# Substitutions in a minibinder against a Eubacteriales nitroreductase

The binder covers a mixed surface on a nitroreductase from Eubacteriales: a strand with accessible backbone, neighbouring loops, and helices bearing nonpolar side chains and lysines. All structures and changes in binding described here are computed predictions, not experimental observations.

Target sequence: MDYKRAISVRHSCRSYLPDTIDSSIVKKLQASITDYNLLSGLNIQLILNNGDAFGNFSKSYGMFSGVNNYIAMIGRANGIHEKEKIGYYGEKLVLEATEYGLGTCWVAGTFDKTACSCILGPREEIYCVISIGYPAAKKSFKDKLINSVMHTKKKPVEDFFDTRGNVPDWFLEGIKAVQSAPSALNKQPVKFAYTDESSDALPSVRAWITSNSSGVEQIDLGIAKLHFELGASDVEWEWED

Starting minibinder, 75 residues: MKVIIPFNDEGGFAVVYIEDLNVFLFFEDDNTAKANFITEDDKILKKELLKFKSFKELVEKAGEKAKEVIKEEEK

The two are predicted to dock like this:
Amino acid sequence: MDYKRAISVRHSCRSYLPDTIDSSIVKKLQASITDYNLLSGLNIQLILNNGDAFGNFSKSYGMFSGVNNYIAMIGRANGIHEKEKIGYYGEKLVLEATEYGLGTCWVAGTFDKTACSCILGPREEIYCVISIGYPAAKKSFKDKLINSVMHTKKKPVEDFFDTRGNVPDWFLEGIKAVQSAPSALNKQPVKFAYTDESSDALPSVRAWITSNSSGVEQIDLGIAKLHFELGASDVEWEWED
Amino acid sequence: MKVIIPFNDEGGFAVVYIEDLNVFLFFEDDNTAKANFITEDDKILKKELLKFKSFKELVEKAGEKAKEVIKEEEK
Repeated sequence: MDYKRAISVRHSCRSYLPDTIDSSIVKKLQASITDYNLLSGLNIQLILNNGDAFGNFSKSYGMFSGVNNYIAMIGRANGIHEKEKIGYYGEKLVLEATEYGLGTCWVAGTFDKTACSCILGPREEIYCVISIGYPAAKKSFKDKLINSVMHTKKKPVEDFFDTRGNVPDWFLEGIKAVQSAPSALNKQPVKFAYTDESSDALPSVRAWITSNSSGVEQIDLGIAKLHFELGASDVEWEWED
Repeated sequence: MKVIIPFNDEGGFAVVYIEDLNVFLFFEDDNTAKANFITEDDKILKKELLKFKSFKELVEKAGEKAKEVIKEEEK
């Protein structure tokens, strides 16, 4: 799996073809979901051919078209770190799907649990969903509206970290991967810092959210941490937790 | 009322769906958003700049304004 290449080609997809996802791809995604649930304690579920259970996408909102499949990011209600794990492991699935030729889009917001085909335990909640499918080229009126208003410049690399001197190239490669990460409202409310110990210890990296206005910034942090790990993979270092 | 927050690559928006309107909220900065009040058949009824202190406040203001927009359209 070439996650660095996936980072470079990934984009948020809002329109999908009606084609069913190839069964060999479904098996790979399900195997990853099984592994990630064991590692994280989450209850991630792949829901296929059931766009009506996600009625907010296909019927009333118009910003999404052809959503028939999604990944439900489910975890313990009020779990410590649950949102960060959601972001971290969900983005692993996003990058895998991208390598398989699928499009994706993270979505937070209100969800109708009674319309969802996923299975929730009594103390579980849906934190996010990830739409998934083969990208369509057709643009809706709302896609054209979004594109005409949302002309943005990239957040500068230096806005993602606190500097205490020159930063090493491996850290900057991590930051460049973070710069390419999706985020809620495109706010990218994350910052990084590194500590370069003397000759006897590994460098360490700390990451944190810079705001808490939307309620999903910890999910953004999980996504950003995964991107940083993949960008900074050429050198041994550790998270400062 | 339903709120949708897509995670984006190049710009920030959210959608509030209420009273058969899609209210697109395009973020200008941390405290200001341009609201577009759009029918299900893609007619833009109104555009308005909304100021807010929090995302929750923005959603509430958008919902209240949507109801006003609908009443104005029904005359």

Each variant is made from, and compared with, the current lead, meaning the best design so far. Substitutions are always in the binder.

## 1. What does D to N at position 9 do?

The modelled interface improves greatly, and this variant becomes the current lead. In its loop, D9 forms a salt bridge with target R10 and hydrogen bonds with S12. N9 instead hydrogen-bonds to target R10 and the S180 backbone. An amide can donate a hydrogen bond as well as accept one, which may suit this site.

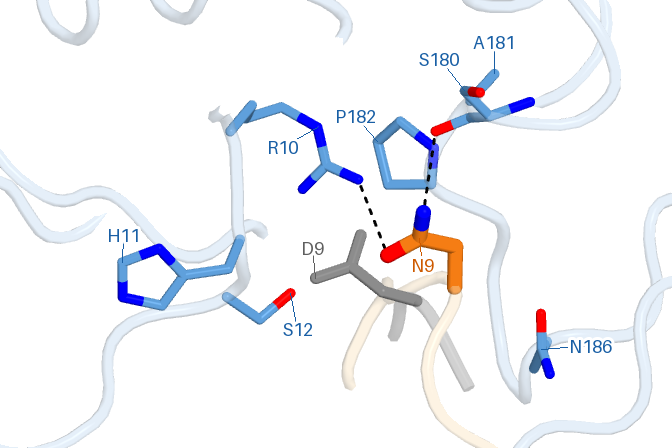
D to N at position 9 near target R10, S12 and S180, with the old side chain gray, the new one orange and target residues blue. Only one of the repeated predictions is pictured each time, with dashes for its possible hydrogen bonds; the description keeps to bonds found in a majority of the models.

## 2. What about P to M at position 6 with E to V at position 40?

The pair is predicted to be strongly deleterious. In the first strand, M6 keeps target M63 and reaches F64, but loses proline's backbone hydrogen bond to target L185. Loop residue 40 gives up only a marginal contact with target K142. Proline may hold the strand in a useful shape.

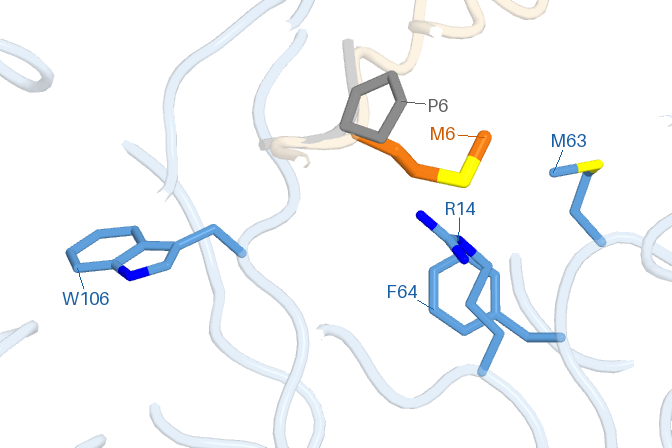
P to M at position 6, near target M63 and F64.

## 3. How does I to T at position 5 fare?

The modelled interface deteriorates sharply, leaving no reliable placement for the binder. I5 lies against target A108, G109, A184 and L185, a largely nonpolar patch that probably disfavors the smaller, polar threonine.

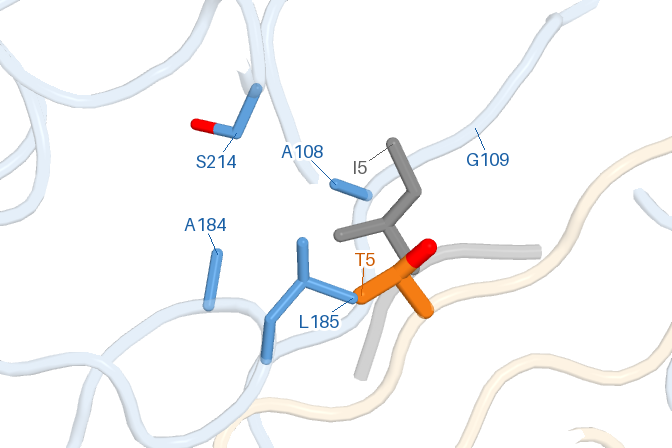
I to T at position 5, beside target A108, A184 and L185.

## 4. What follows from E to S at position 10 and G to T at position 11?

Together they are predicted to be highly deleterious, and the binding geometry becomes uncertain. Serine cannot reproduce the salt bridge from E10 to target R14, while threonine may crowd or stiffen the loop. Either could be responsible.

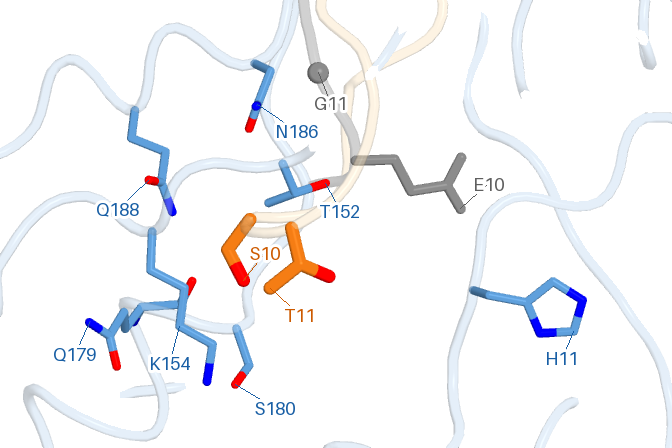
E to S at position 10 and G to T at position 11, overlaid on the earlier pose near target T152 and N186.

## 5. How do K to V at position 2 and G to M at position 11 fare?

The modelled interface deteriorates greatly, with no dependable arrangement to inspect. In the current lead, K2 rests against target F111, and G11 grazes target M150 and N186. The loop may need glycine, but position 11 again changes alongside another.

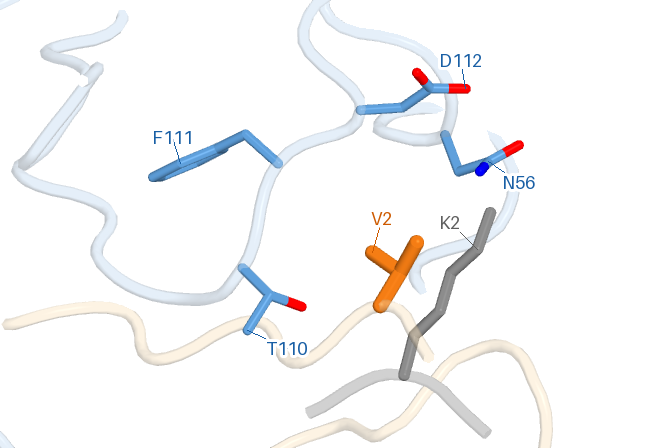
K to V at position 2, near target T110 and F111.

## 6. What about F to P at position 7 with I to V at position 38?

This variant is predicted to be strongly deleterious and cannot be placed with confidence. F7 nestles among target W106, A108, V216, I219 and I223, and pairs with the W106 backbone. Proline lacks both the aromatic ring and a backbone NH. Valine also shortens a strand residue that touches target F141.

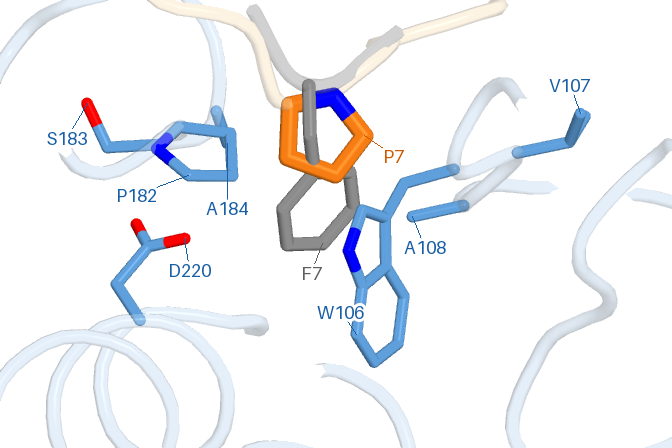
F to P at position 7, among target W106, A108 and S183.

## 7. What do N to Q at position 8 and F to M at position 27 do?

They are predicted to be neutral, so the current lead stays. Loop residue Q8 retains the backbone bond to target S183 and adds a hydrogen bond to R14. Strand residue M27 keeps target L185 but loses K187. Binder I5 and P6 also lose contacts, so gains and losses may cancel.

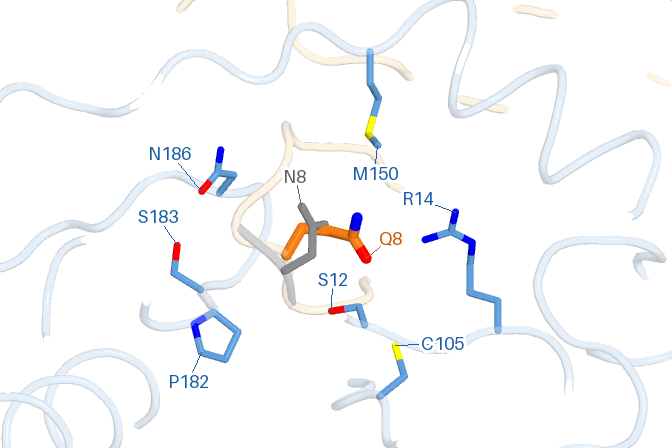
N to Q at position 8, near target R14 and S183.

## 8. What comes of K to G at position 2 and N to Q at position 9?

The modelled interface deteriorates severely, and the binder's position is unresolved. Glycine removes the side chain that meets target F111. Glutamine preserves the amide, but its extra length may misalign the bonds to target R10 and S180.

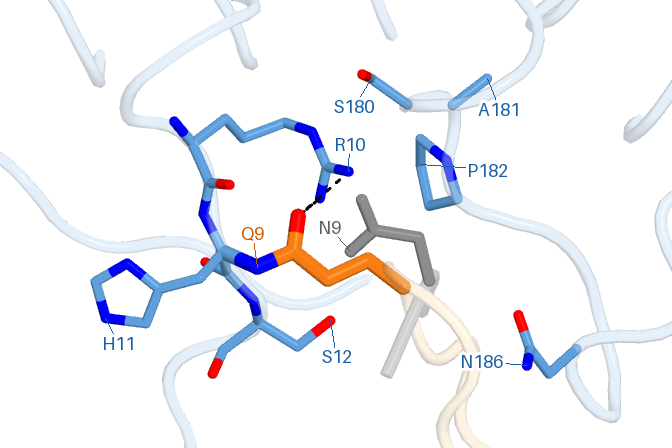
N to Q at position 9, near target R10 and S180.

## 9. How do I to A at position 4 and E to L at position 73 fare?

The pair is predicted to be beneficial, and both are carried forward. I4 only skims several target residues, whereas A4 settles against target Y61, perhaps because a small side chain lets the strand sit closer. Binder F7 gains target C128, and binder E40 forms a salt bridge with target K59. Helix position 73 makes no lasting target contact in either form, though an indirect contribution remains possible.

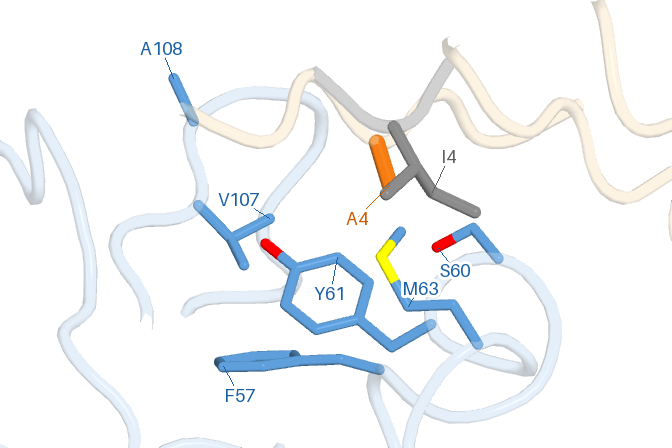
I to A at position 4, beside target Y61 and M63.

## 10. What about N to T at position 8 with F to W at position 24?

The modelled interface deteriorates. Both positions keep their contacts, while T8 adds target S12 and strand residue W24 adds target L145. Binder E40 loses touch with target K59, but the contacts offer no clear explanation.

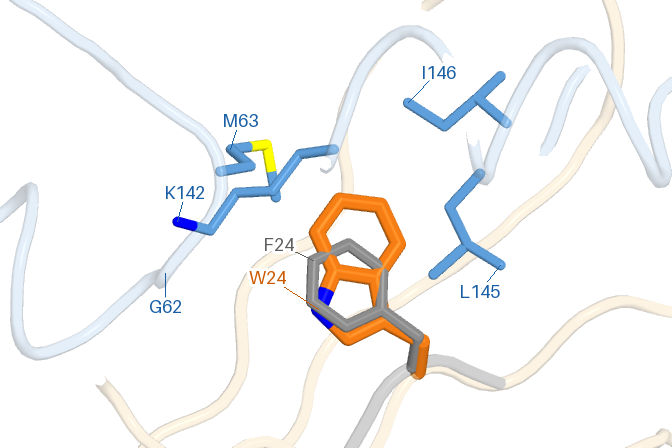
F to W at position 24, near target M63, L145 and I146.

## 11. What follows from N to I at position 8 and E to N at position 10?

The combination is predicted to be strongly deleterious. The binder shifts, losing backbone bonds to target S183 and L185 and the salt bridge to R14. These polar links plausibly help hold the loop in register.

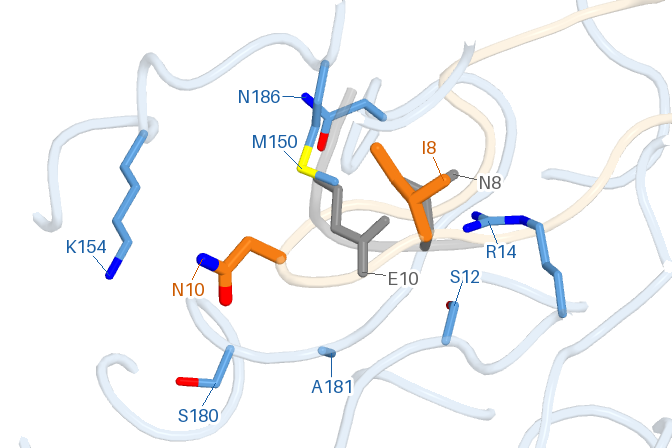
N to I at position 8 and E to N at position 10, near target R14 and N186.

## 12. What do P to N at position 6 and F to W at position 7 do?

The modelled interface deteriorates greatly, despite new hydrogen bonds from N6 to target R14 and W106, and from W7 to target D220. Position 7 loses target C128 and I223. The larger ring may fit poorly, or the strand may miss proline's rigidity.

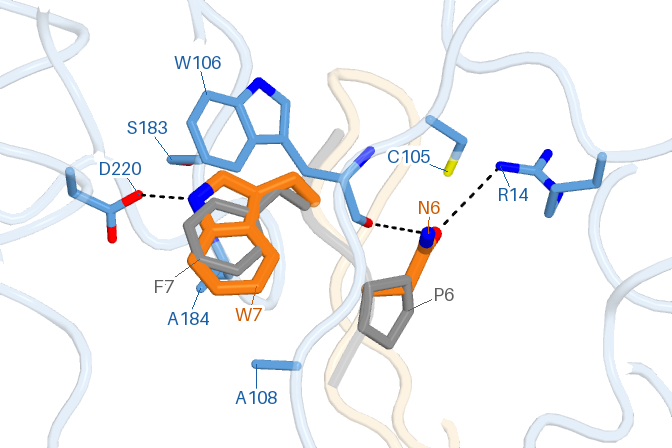
P to N at position 6 and F to W at position 7, near target R14, W106 and D220.

## 13. How do I to V at position 5 and F to A at position 7 fare?

They are predicted to be highly deleterious, with no trustworthy binding geometry. Both trim nonpolar side chains that meet target A108 and A184, probably leaving that surface underfilled.

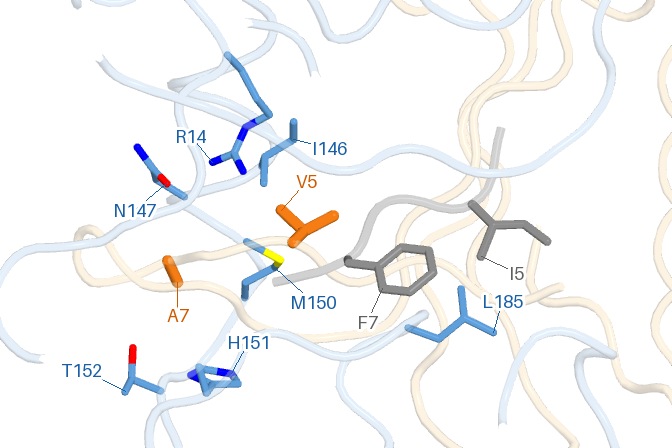
I to V at position 5 and F to A at position 7, overlaid on the earlier pose with target R14, M150 and L185.

## 14. What about N to Y at position 8 with Y to E at position 17?

This variant is predicted to be deleterious. Y8 reaches target S12, R14 and M150, but binder E10 loses its salt bridge to that arginine, suggesting competition. In the second strand, position 17 trades target K59 for S60, and binder E40 also loses contact with that lysine.

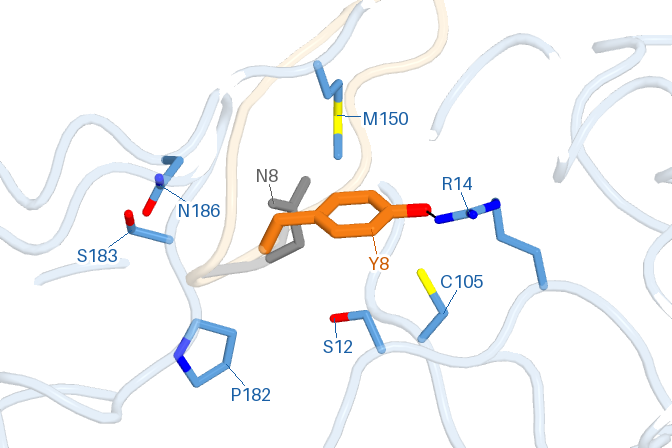
N to Y at position 8, near target S12, R14 and M150.

## 15. What happens with N to D at both positions 8 and 9?

The modelled interface deteriorates. D8 and D9 form salt bridges with target R14 and R10 respectively, but binder E10 loses its own, and the hydrogen bond to target S180 disappears. Three consecutive acidic residues may repel one another and be costly to desolvate.

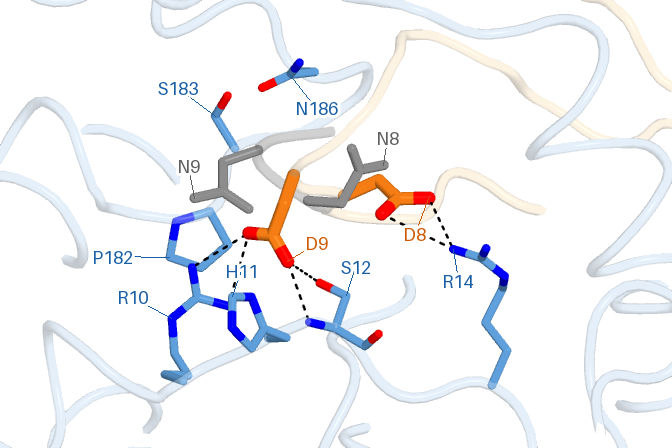
N to D at positions 8 and 9, near target R10, S12 and R14.

## 16. What does F to I at position 7 do?

The substitution is predicted to be strongly deleterious, and the binder's placement becomes doubtful. Hydrophobicity alone seems insufficient: branched isoleucine probably cannot match the flat ring's reach toward target C128, I219 and I223.

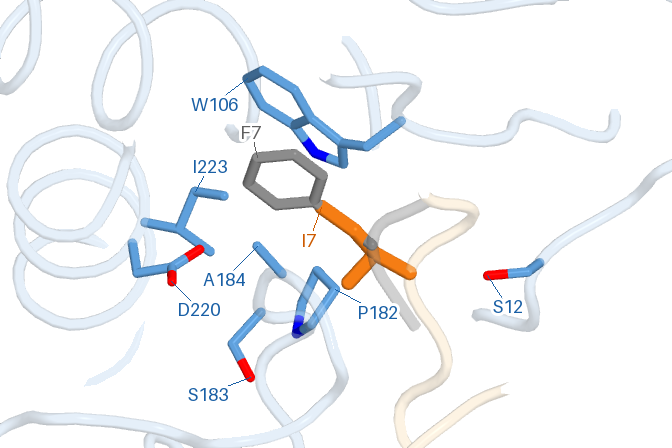
F to I at position 7, among target W106, P182 and I223.

## 17. How does D to V at position 42 fare?

The modelled interface deteriorates sharply, and no convincing arrangement emerges. Loop residue D42 touches target F141 and forms a salt bridge with K142. Valine cannot pair with that charge and may also distort the loop.

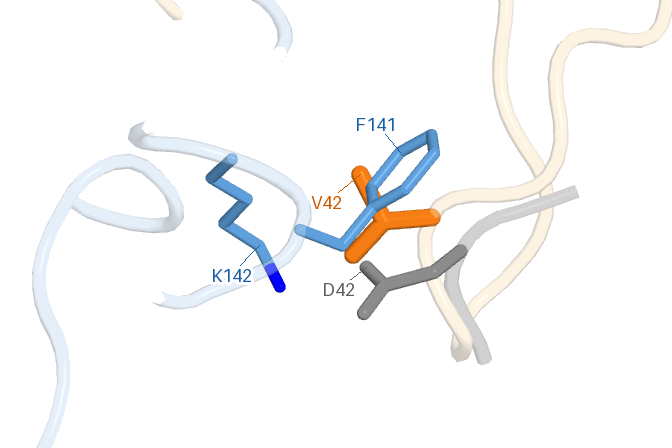
D to V at position 42, overlaid on the earlier pose beside target F141 and K142.

## 18. What about Y to R at position 17 with I to V at position 38?

The modelled interface improves, and both substitutions are kept. R17 stays against target K59 and adds a hydrogen bond to its backbone, a plausible use of arginine's long reach. V38 only brushes target F141 and L145. Elsewhere, binder E10 gains a backbone bond to target K153, and binder F13 meets target R14. Neither substitution can be credited alone.

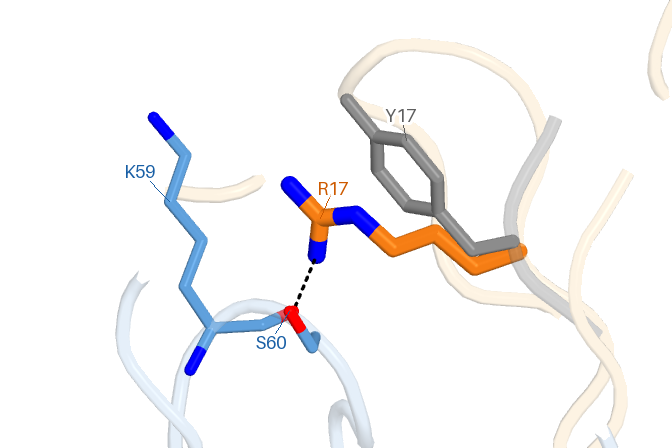
Y to R at position 17, beside target K59 and S60.

## What this target wants from a binder

Variant 18 is the best design overall, with a confidently modelled interface and predicted binding far better than at the start. It carries I to A at position 4, D to N at position 9, Y to R at position 17, I to V at position 38 and E to L at position 73.

Final sequence: MKVAIPFNNEGGFAVVRIEDLNVFLFFEDDNTAKANFVTEDDKILKKELLKFKSFKELVEKAGEKAKEVIKELEK

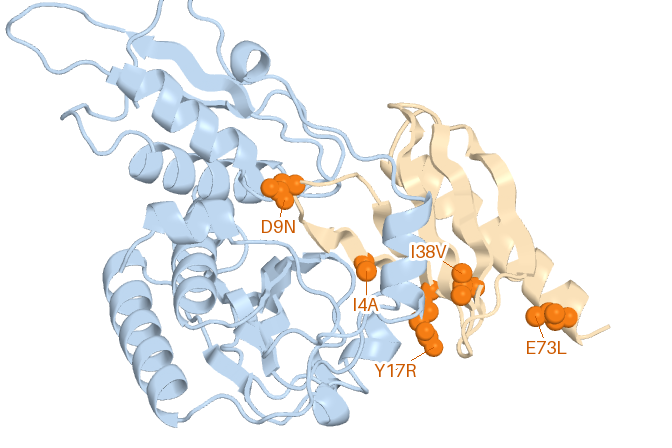
The final complex, with the target pale blue, the binder pale orange and side chains that differ from the start as orange spheres.

The predictions favor a first binder strand that pairs with the backbone of target W106, A108 and T110, presenting nonpolar isoleucine at position 5 and a phenyl ring at 7. They also favor a short neutral amide at 9 and aspartate at 42, facing target K142. Single substitutions support these four choices.

Paired substitutions more tentatively support a small residue at binder position 4, proline at 6, an amide at 8, glutamate at 10, glycine at 11 and arginine at 17. Binder F13, F24 and F26 cover the nonpolar surface around target I146.

The predictions discourage reshaping the side chain at 7, making 5 polar, removing the charge at 42 or crowding acids into positions 8 to 10. Extra contacts appear to be worth little when they disturb the existing fit.